A glutamine on one helix of the target, a group 1 truncated hemoglobin from Alphaproteobacteria, lies at the center of the site this nanobody covers. All structures and outcomes here come from computation, and none has been measured in an experiment.

Target: MTKWFSLCAVIIALGFSTPGQAETLYDKIGGQAAITQVVTRTLDLSLQDPRIKHTFARSKMDRLAKHISDQVCQLTGGPCIYTGVTMKKAHVGLELTTLHFNALVENLQQAMREANIPTATQNKLLALLAPMHRDVVEK

Starting nanobody: QVQLQESGGGLVQPGGSLRLSCAASGFTFSSYDMRWYRQAPGEEREFVAFINSRGTATNYADSVKGRFTISRDNGKNTLYLQMNSLKPEDTAVYFCVATSPSFDNSWGQGTQVTVSS

In silico complex, binder last:
């Protein structure tokens, strides 16, 4: 008799049903307004941060804020396209270390907390940004 | 090297349907977020649709919501755009865009969609 199928087949069939469209991370963060707020605040914190402020000495901060905001918008599923150079090319010759990278991440986390972004949403954004460590850090 | 090749464009009457395809090669397709953009003559490129690398989240421009459906088949390295209820305003060159985990964007050559009575 038929002891073989009762549970597994039903679960598999339901698993192939496509649910409706899921909300993007862009929407969960709060769209362009929230992204702009978080990026601007991250850069403001970083310009006051003695661990990393010198790494921005040659940066045009309004242009940098726009590029980072477009990058976050694009990465999280928003309607924007990042038009800057690759992460590796953008950071070549800055001699950035893991300490510099971690300081920027800490400032980003603080900015997201100030913007009341839920911790689960913050962690998803950080996971999307984590691969950049390889392209940003030279030492 | 990332290669993207769009197909499926053409001439269609208002209210008609088309399905665009984008064949991908030279990279790990399942690791890349994918988009469709379009550009009408004399206009800037316009976002149409987004799908994440796993195919679990999508986003659409307001002008196409409910009419267009983005999908992907990671087993076939192919991105799709199903376009229903087409309007003359949808006339444009449609581009497939692949975004690496490092934020690098690669663009296809585009396929023309013309909606004309």
């Amino acid at each position: 008799m038929t002891k073989w199928f009762s549970l597994c087949a039903v679960i598999i069939a339901l698993g192939f049903s496509t649910p409706g469209q899921a909300e993007t991370l862009y929407d969960k963060i709060g769209g362009q307004a929230a992204i702009t707020q978080v990026v601007t605040r991250t850069l403001d914190l970083s310009l006051q941060d003695p661990r990393i402020k010198h790494t921005f000495a040659r940066s045009k901060m309004d242009r940098l804020a726009k590029h980072i905001s477009d990058q976050v918008c694009q990465l999280t599923g928003g309607p924007c396209i990042y038009t800057g150079v690759t992460m590796k090319k953008a950071h070549v010759g800055l001699e950035l270390t893991t300490l510099h990278f971690n300081a920027l991440v800490e400032n980003l986390q603080q900015a997201m907390r100030e913007a009341n972004i839920p911790t689960a949403t913050q962690n998803k954004l950080l996971a999307l940004l984590a691969p950049m460590h390889r392209d940003v850090v030279e030492k | 090297q990332v290669q993207l090749q769009e197909s499926g464009g053409g001439l269609v009457q208002p209210g008609g349907s088309l399905r665009l395809s984008c064949a991908a090669s030279g990279f790990t397709f399942s690791s890349y977020d994918m988009r469709w953009y379009r550009q009408a003559p004399g206009e800037e490129r316009e976002f149409v649709a987004f799908i994440n690398s796993r195919g679990t989240a999508t986003n659409y421009a307001d002008s196409v919501k409910g009419r267009f459906t983005i999908s992907r088949d990671n087993g076939k390295n192919t991105l799709y755009l199903q376009m229903n209820s087409l309007k003359p305003e949808d006339t444009a060159v449609y581009f497939c865009v692949a975004t690496s985990p490092s934020f690098d964007n690669s663009w296809g050559q585009g396929t023309q969609v013309t909606v004309s009575s």

Numbering runs sequentially along each chain, with no antibody scheme. The glutamine is target Q74, which initially accepts or donates hydrogen bonds with binder R35, T99 and N105. Binder F103 lies against neighboring helices, while the framework and CDR2 meet the target's loops. Every substitution is made in the nanobody, and each variant is built on and compared with the best design so far, the incumbent.

What does F103L+N105Y do in CDR3? It is expected to hurt, and the variant cannot be placed reliably on the target. F103 had packed against target Q71, L75, M87 and M132, and N105 had hydrogen-bonded to Q74. A smaller hydrophobe may underfill the first spot, or tyrosine may crowd the second.

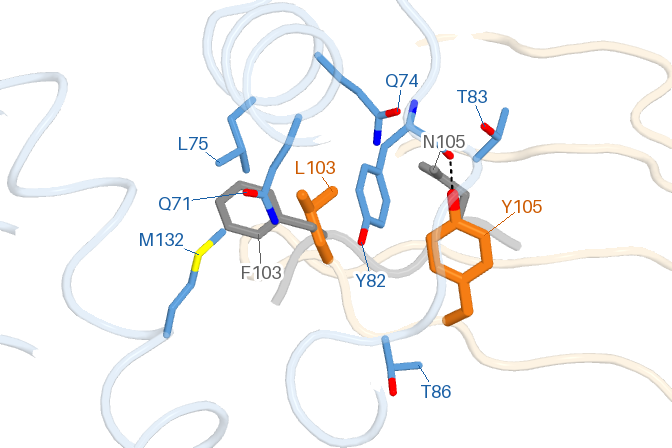
F103L+N105Y near target Q71, Q74, L75 and M132, with old side chains gray, new ones orange and target residues blue. These views use one predicted model apiece and draw its polar contacts as dashes; the description keeps to bonds found in a majority of the models.

How does T56G+S102K fare? The modelled interface is about the same. In CDR2, G56 only grazes target G20 and A22, much as threonine grazed A22. In CDR3, K102 trades serine's hydrogen bond to target D135 for a faint contact, so opposite charges do not guarantee a salt bridge.

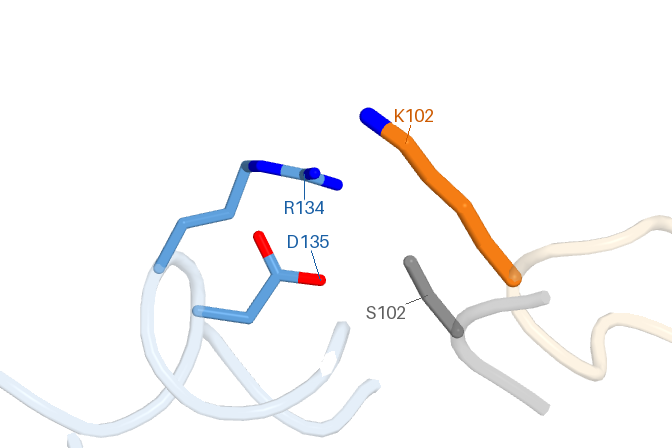
S102K beside target R134 and D135.

What follows from F50L+A57G in CDR2? The modelled interface deteriorates, and no dependable binding position emerges. F50 had rested on target T24 and G77, and A57 on T24. Both side chains shrink, which probably removes packing against these loops.

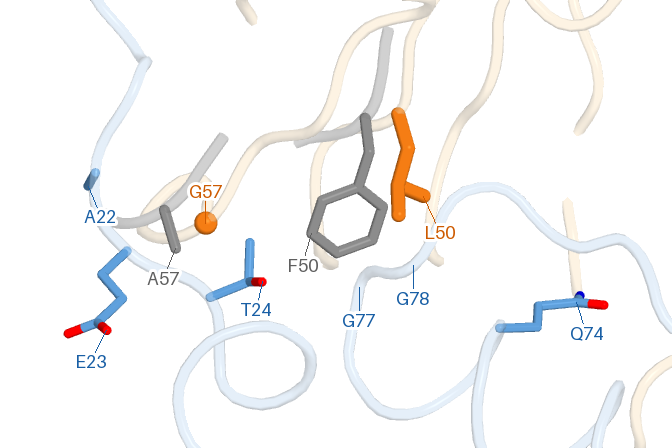
F50L+A57G with target A22, T24, Q74 and G77.

Does R35D+P101G change the prediction? The pair is expected to hurt, leaving the docking uncertain. R35 in CDR1 had lain against target Q74 and hydrogen-bonded to its backbone, whereas P101 in CDR3 had no stable contact. Short, acidic aspartate cannot donate to a backbone carbonyl as arginine can, though glycine might also loosen CDR3.

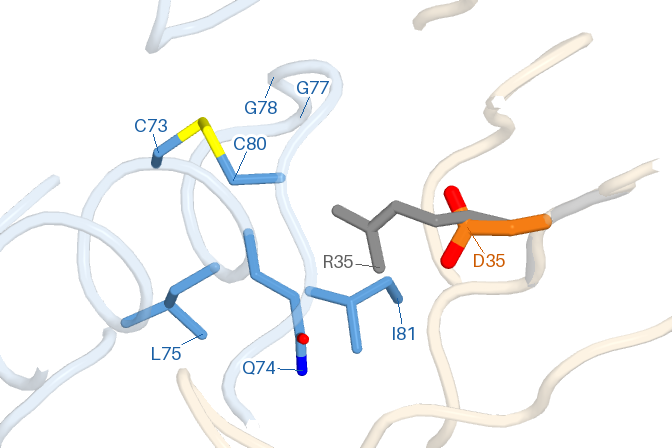
R35D laid onto the earlier design's pose, near target C73, Q74, G78 and I81.

What happens with T56D+D104E? The modelled interface improves, and this variant becomes the incumbent. Position 56 goes from brushing target A22 to sharing a backbone-to-backbone hydrogen bond with it. In CDR3, E104 meets target T86 more lightly than aspartate did, while N105 gains packing on I81. A better-seated CDR2 may account for the gain, but neither substitution is tested alone.

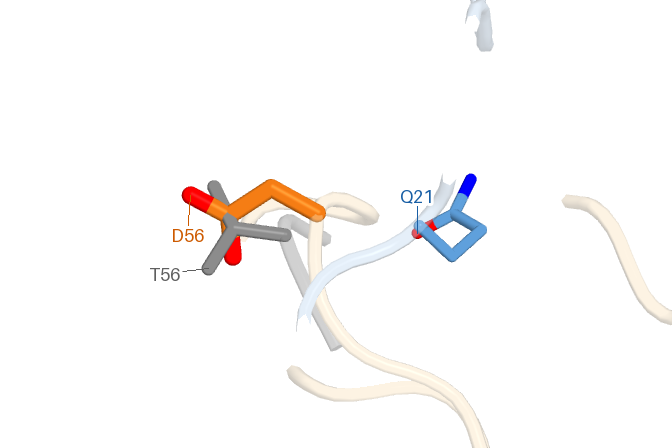
T56D beside target Q21.

What is the effect of S31L+P101K? It is expected to help greatly, and both substitutions carry forward. Position 31 in CDR1 has no lasting target contact before or after. K101, unlike proline, packs on target L75, and F103 adds contact with Q74. Lysine's long hydrocarbon stem suits a leucine neighbor, making it the likelier contributor.

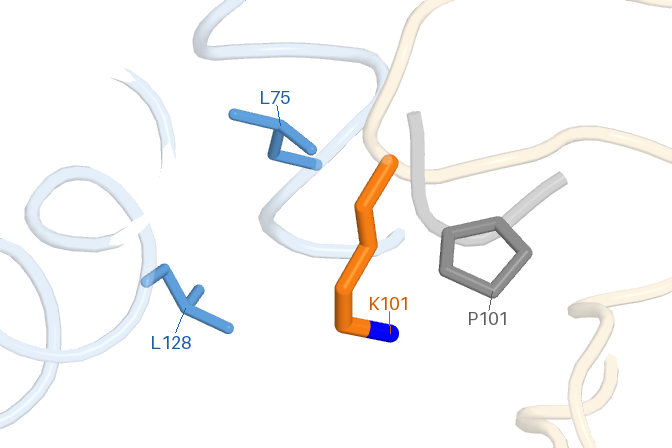
P101K near target L75 and L128, with the old binder laid onto the new pose.

How does R35W+F50L compare? The modelled interface deteriorates sharply, with no trustworthy arrangement of the complex. R35 had hydrogen-bonded to the backbone of target Q74 and G78 and packed on Q74 and I81. Rigid tryptophan is unlikely to reproduce those bonds, and leucine also takes away the ring that covered T24 and G77.

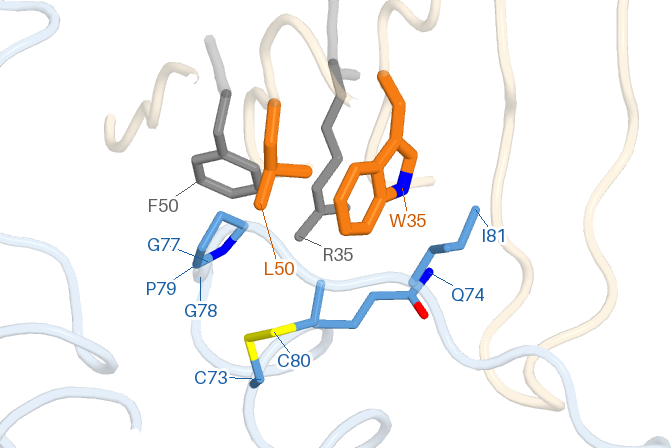
R35W+F50L with target Q74, G77, G78 and I81.

Where does N59Y+T99Y lead? It is expected to hurt badly, and the nanobody's placement becomes unreliable. N59 in CDR2 had hydrogen-bonded to the backbone of target G77, and T99 in CDR3 had packed on Q74. Either tyrosine could be too bulky for a space held by a small polar residue.

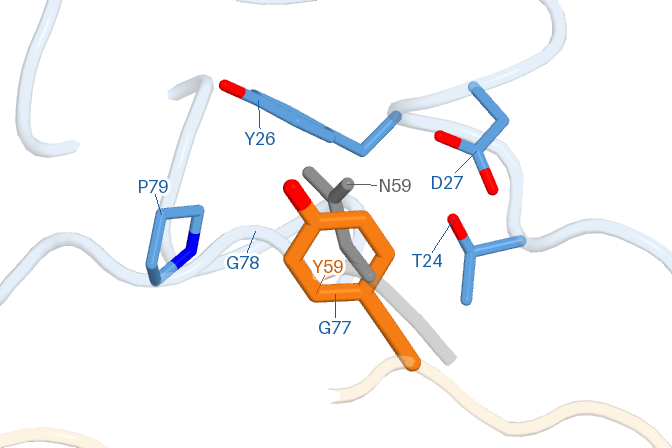
N59Y near target T24, Y26, D27 and G77.

What comes of D56N+A57T? The modelled interface deteriorates markedly. N56 keeps the backbone bond to target A22. Position 57 exchanges packing on A22 for packing on T24 and a hydrogen bond from its own backbone to Q21, and framework W107 gains contact with I81. These contacts do not explain the decline.

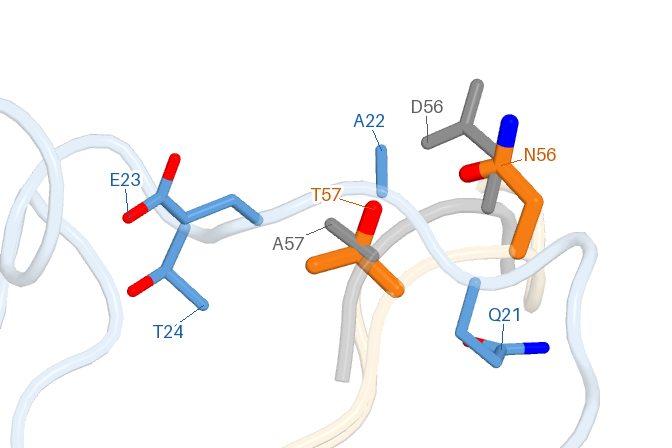
D56N+A57T alongside target Q21, A22, E23 and T24.

How does the prediction respond to N59S+K101Y? This pair is expected to hurt substantially. S59 preserves the bond to target G77's backbone, Y101 reaches L128 as well as L75, and binder T58 gains a backbone bond with A22. Nothing here accounts for the loss, a reminder that extra contacts need not mean a better fit.

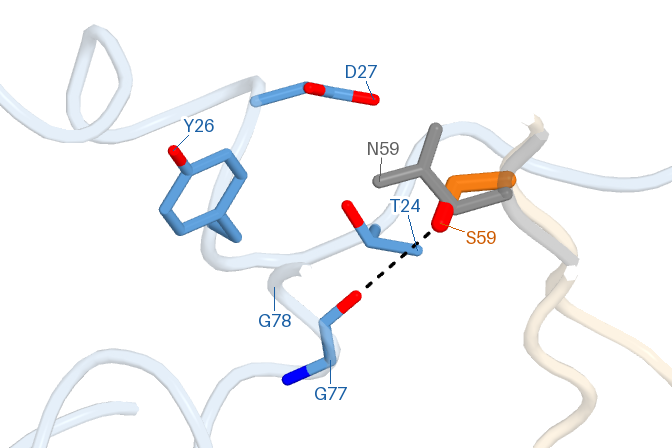
N59S near target T24, Y26 and G77.

What does S102W+F103Y bring to CDR3? The modelled interface deteriorates by a wide margin. W102 skims target P131 and R134, where serine skimmed D135. Y103 keeps L75, M87 and M132 and hydrogen-bonds to the backbone of L128, but gives up Q71, Q74 and Y82. Binder R35 also loses I81, and K101 loses L75. Accommodating the hydroxyl or the bulky tryptophan may displace the loop.

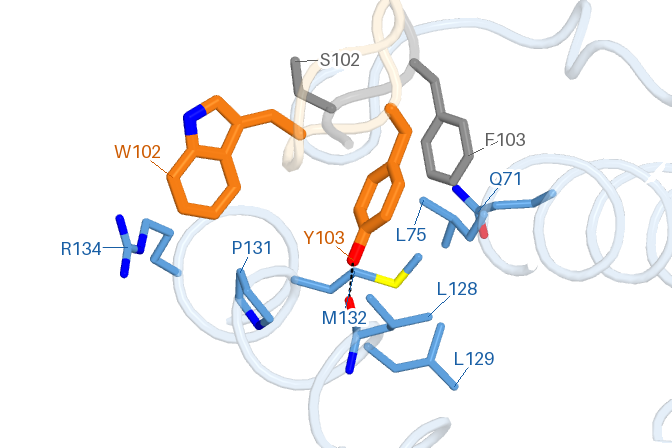
S102W+F103Y with target Q71, L75, L128, P131, M132 and R134.

What is predicted for G55Y+N59S in CDR2? It is expected to hurt severely, and no convincing complex forms in the model. G55 had used its backbone to hydrogen-bond to target Q21, and N59 had bonded to G77. Serine kept that bond in an earlier variant, so tyrosine may be what unsettles the placement, although that variant also fared poorly.

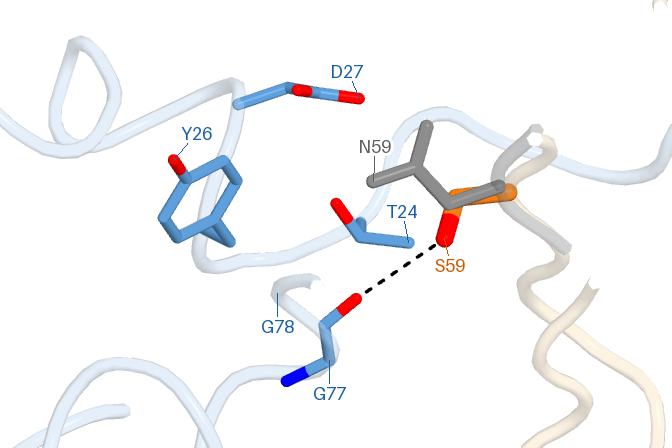
N59S with target Y26, D27, G77 and G78.

Does G55N+D56S make a difference? The modelled interface is essentially unchanged, and the incumbent stays. N55 hydrogen-bonds to target Q21, as glycine's backbone did. S56 retains the backbone bond with A22, and A57 picks up T24. This stretch of CDR2 seems able to accept some small polar replacements.

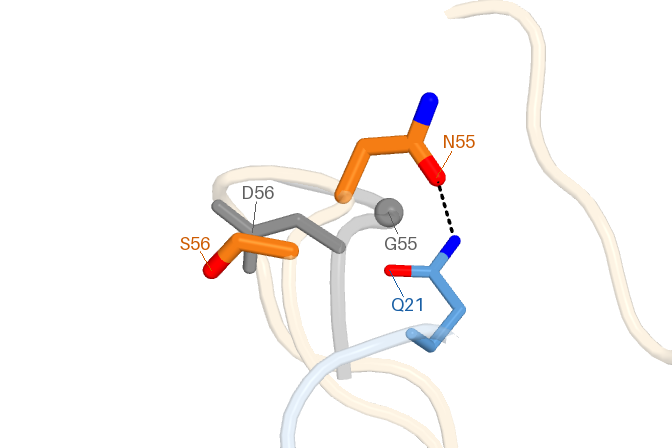
G55N+D56S beside target Q21.

How does Y32R+N59H turn out? It is expected to help, and the variant takes over as incumbent. Neither tyrosine nor arginine at CDR1 position 32 makes a persistent target contact. H59 gives up the bond to target G77 and packs on Y26, while A57 gains T24 and S100's backbone bonds to Q74. A compact ring against the tyrosine plausibly helps, though an indirect effect of R32 remains possible.

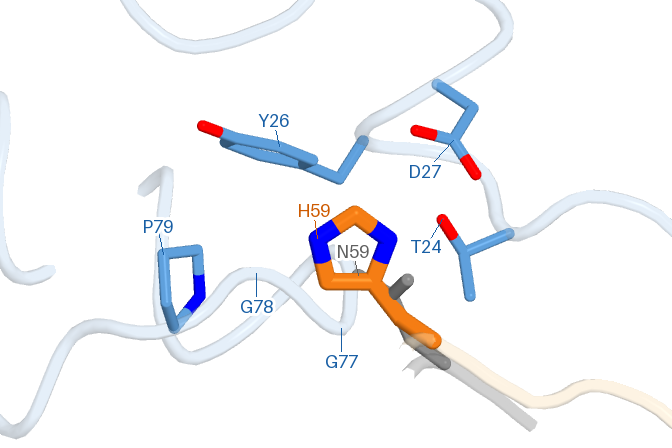
N59H near target T24, Y26, D27 and G77.

What results from F50H+F103M? The modelled interface deteriorates steeply. H50 keeps target G77 but loses T24, and M103 keeps Q71, Q74, L75 and Y82 but loses M87 and M132. E104 gains packing on T86, yet R35 loses I81, A57 loses T24 and S100's bond to Q74 disappears. Neither replacement seems to cover the surface that phenylalanine does.

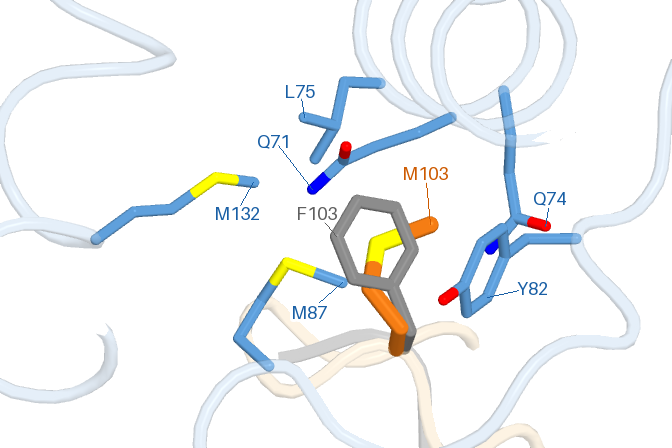
F103M among target Q71, Q74, L75, Y82, M87 and M132.

How does F50L+F103L perform? It is expected to hurt considerably. L50 holds target G77 without T24, and L103 keeps all of phenylalanine's partners except M87. R35 gains packing on Q74 and a bond to C80's backbone, and E104 packs on T86. However, A57, S100 and K101 lose T24, Q74 and L75, respectively. Hydrophobicity without the ring's breadth appears insufficient in at least one of these spots.

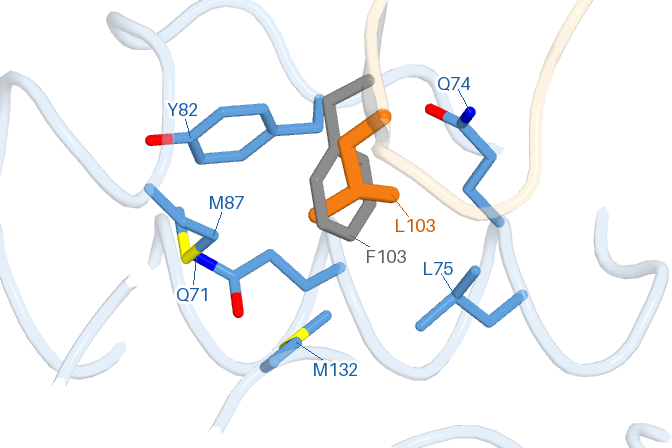
F103L among target Q71, Q74, L75, Y82, M87 and M132.

The best design overall carries S31L+Y32R+T56D+N59H+P101K+D104E. Its modelled interface is far better than the starting one, though predicted with only moderate confidence.

Final nanobody: QVQLQESGGGLVQPGGSLRLSCAASGFTFSLRDMRWYRQAPGEEREFVAFINSRGDATHYADSVKGRFTISRDNGKNTLYLQMNSLKPEDTAVYFCVATSKSFENSWGQGTQVTVSS

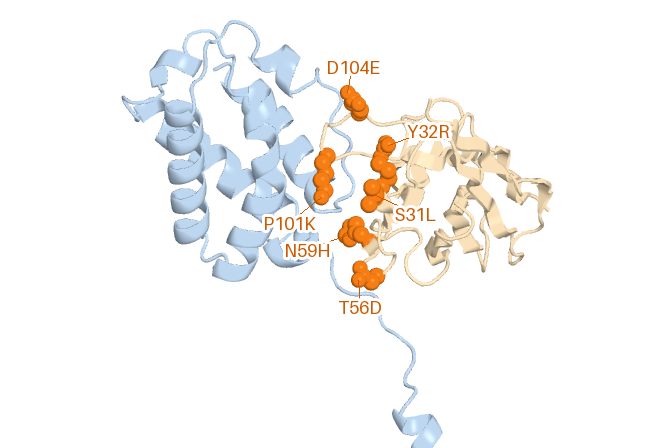
The whole final complex, with the target pale blue, the binder pale orange and side chains that differ from the start as orange spheres.

Because the substitutions came in pairs, preferences at single positions are inferences. The predictions favor surrounding target Q74 with binder T99, S100 and N105, and keeping arginine at 35 to bond to the backbone of Q74 and G78. They favor phenylalanine at 103 for the patch around target L75, Y82, M87 and M132, and at 50 over T24 and G77. Framework Y37 and F47, never varied, cover target P79 and I81. Lysine's long stem at 101 suits target L75, histidine's compact ring at 59 suits Y26, and small residues at 55 to 57 follow Q21 to T24, largely through backbone bonds.

The predictions argue against replacing either phenylalanine or R35, against serine at 59, and against pairing D56N with A57T. They also discourage adding bulk: every variant that introduces tyrosine or tryptophan is expected to hurt.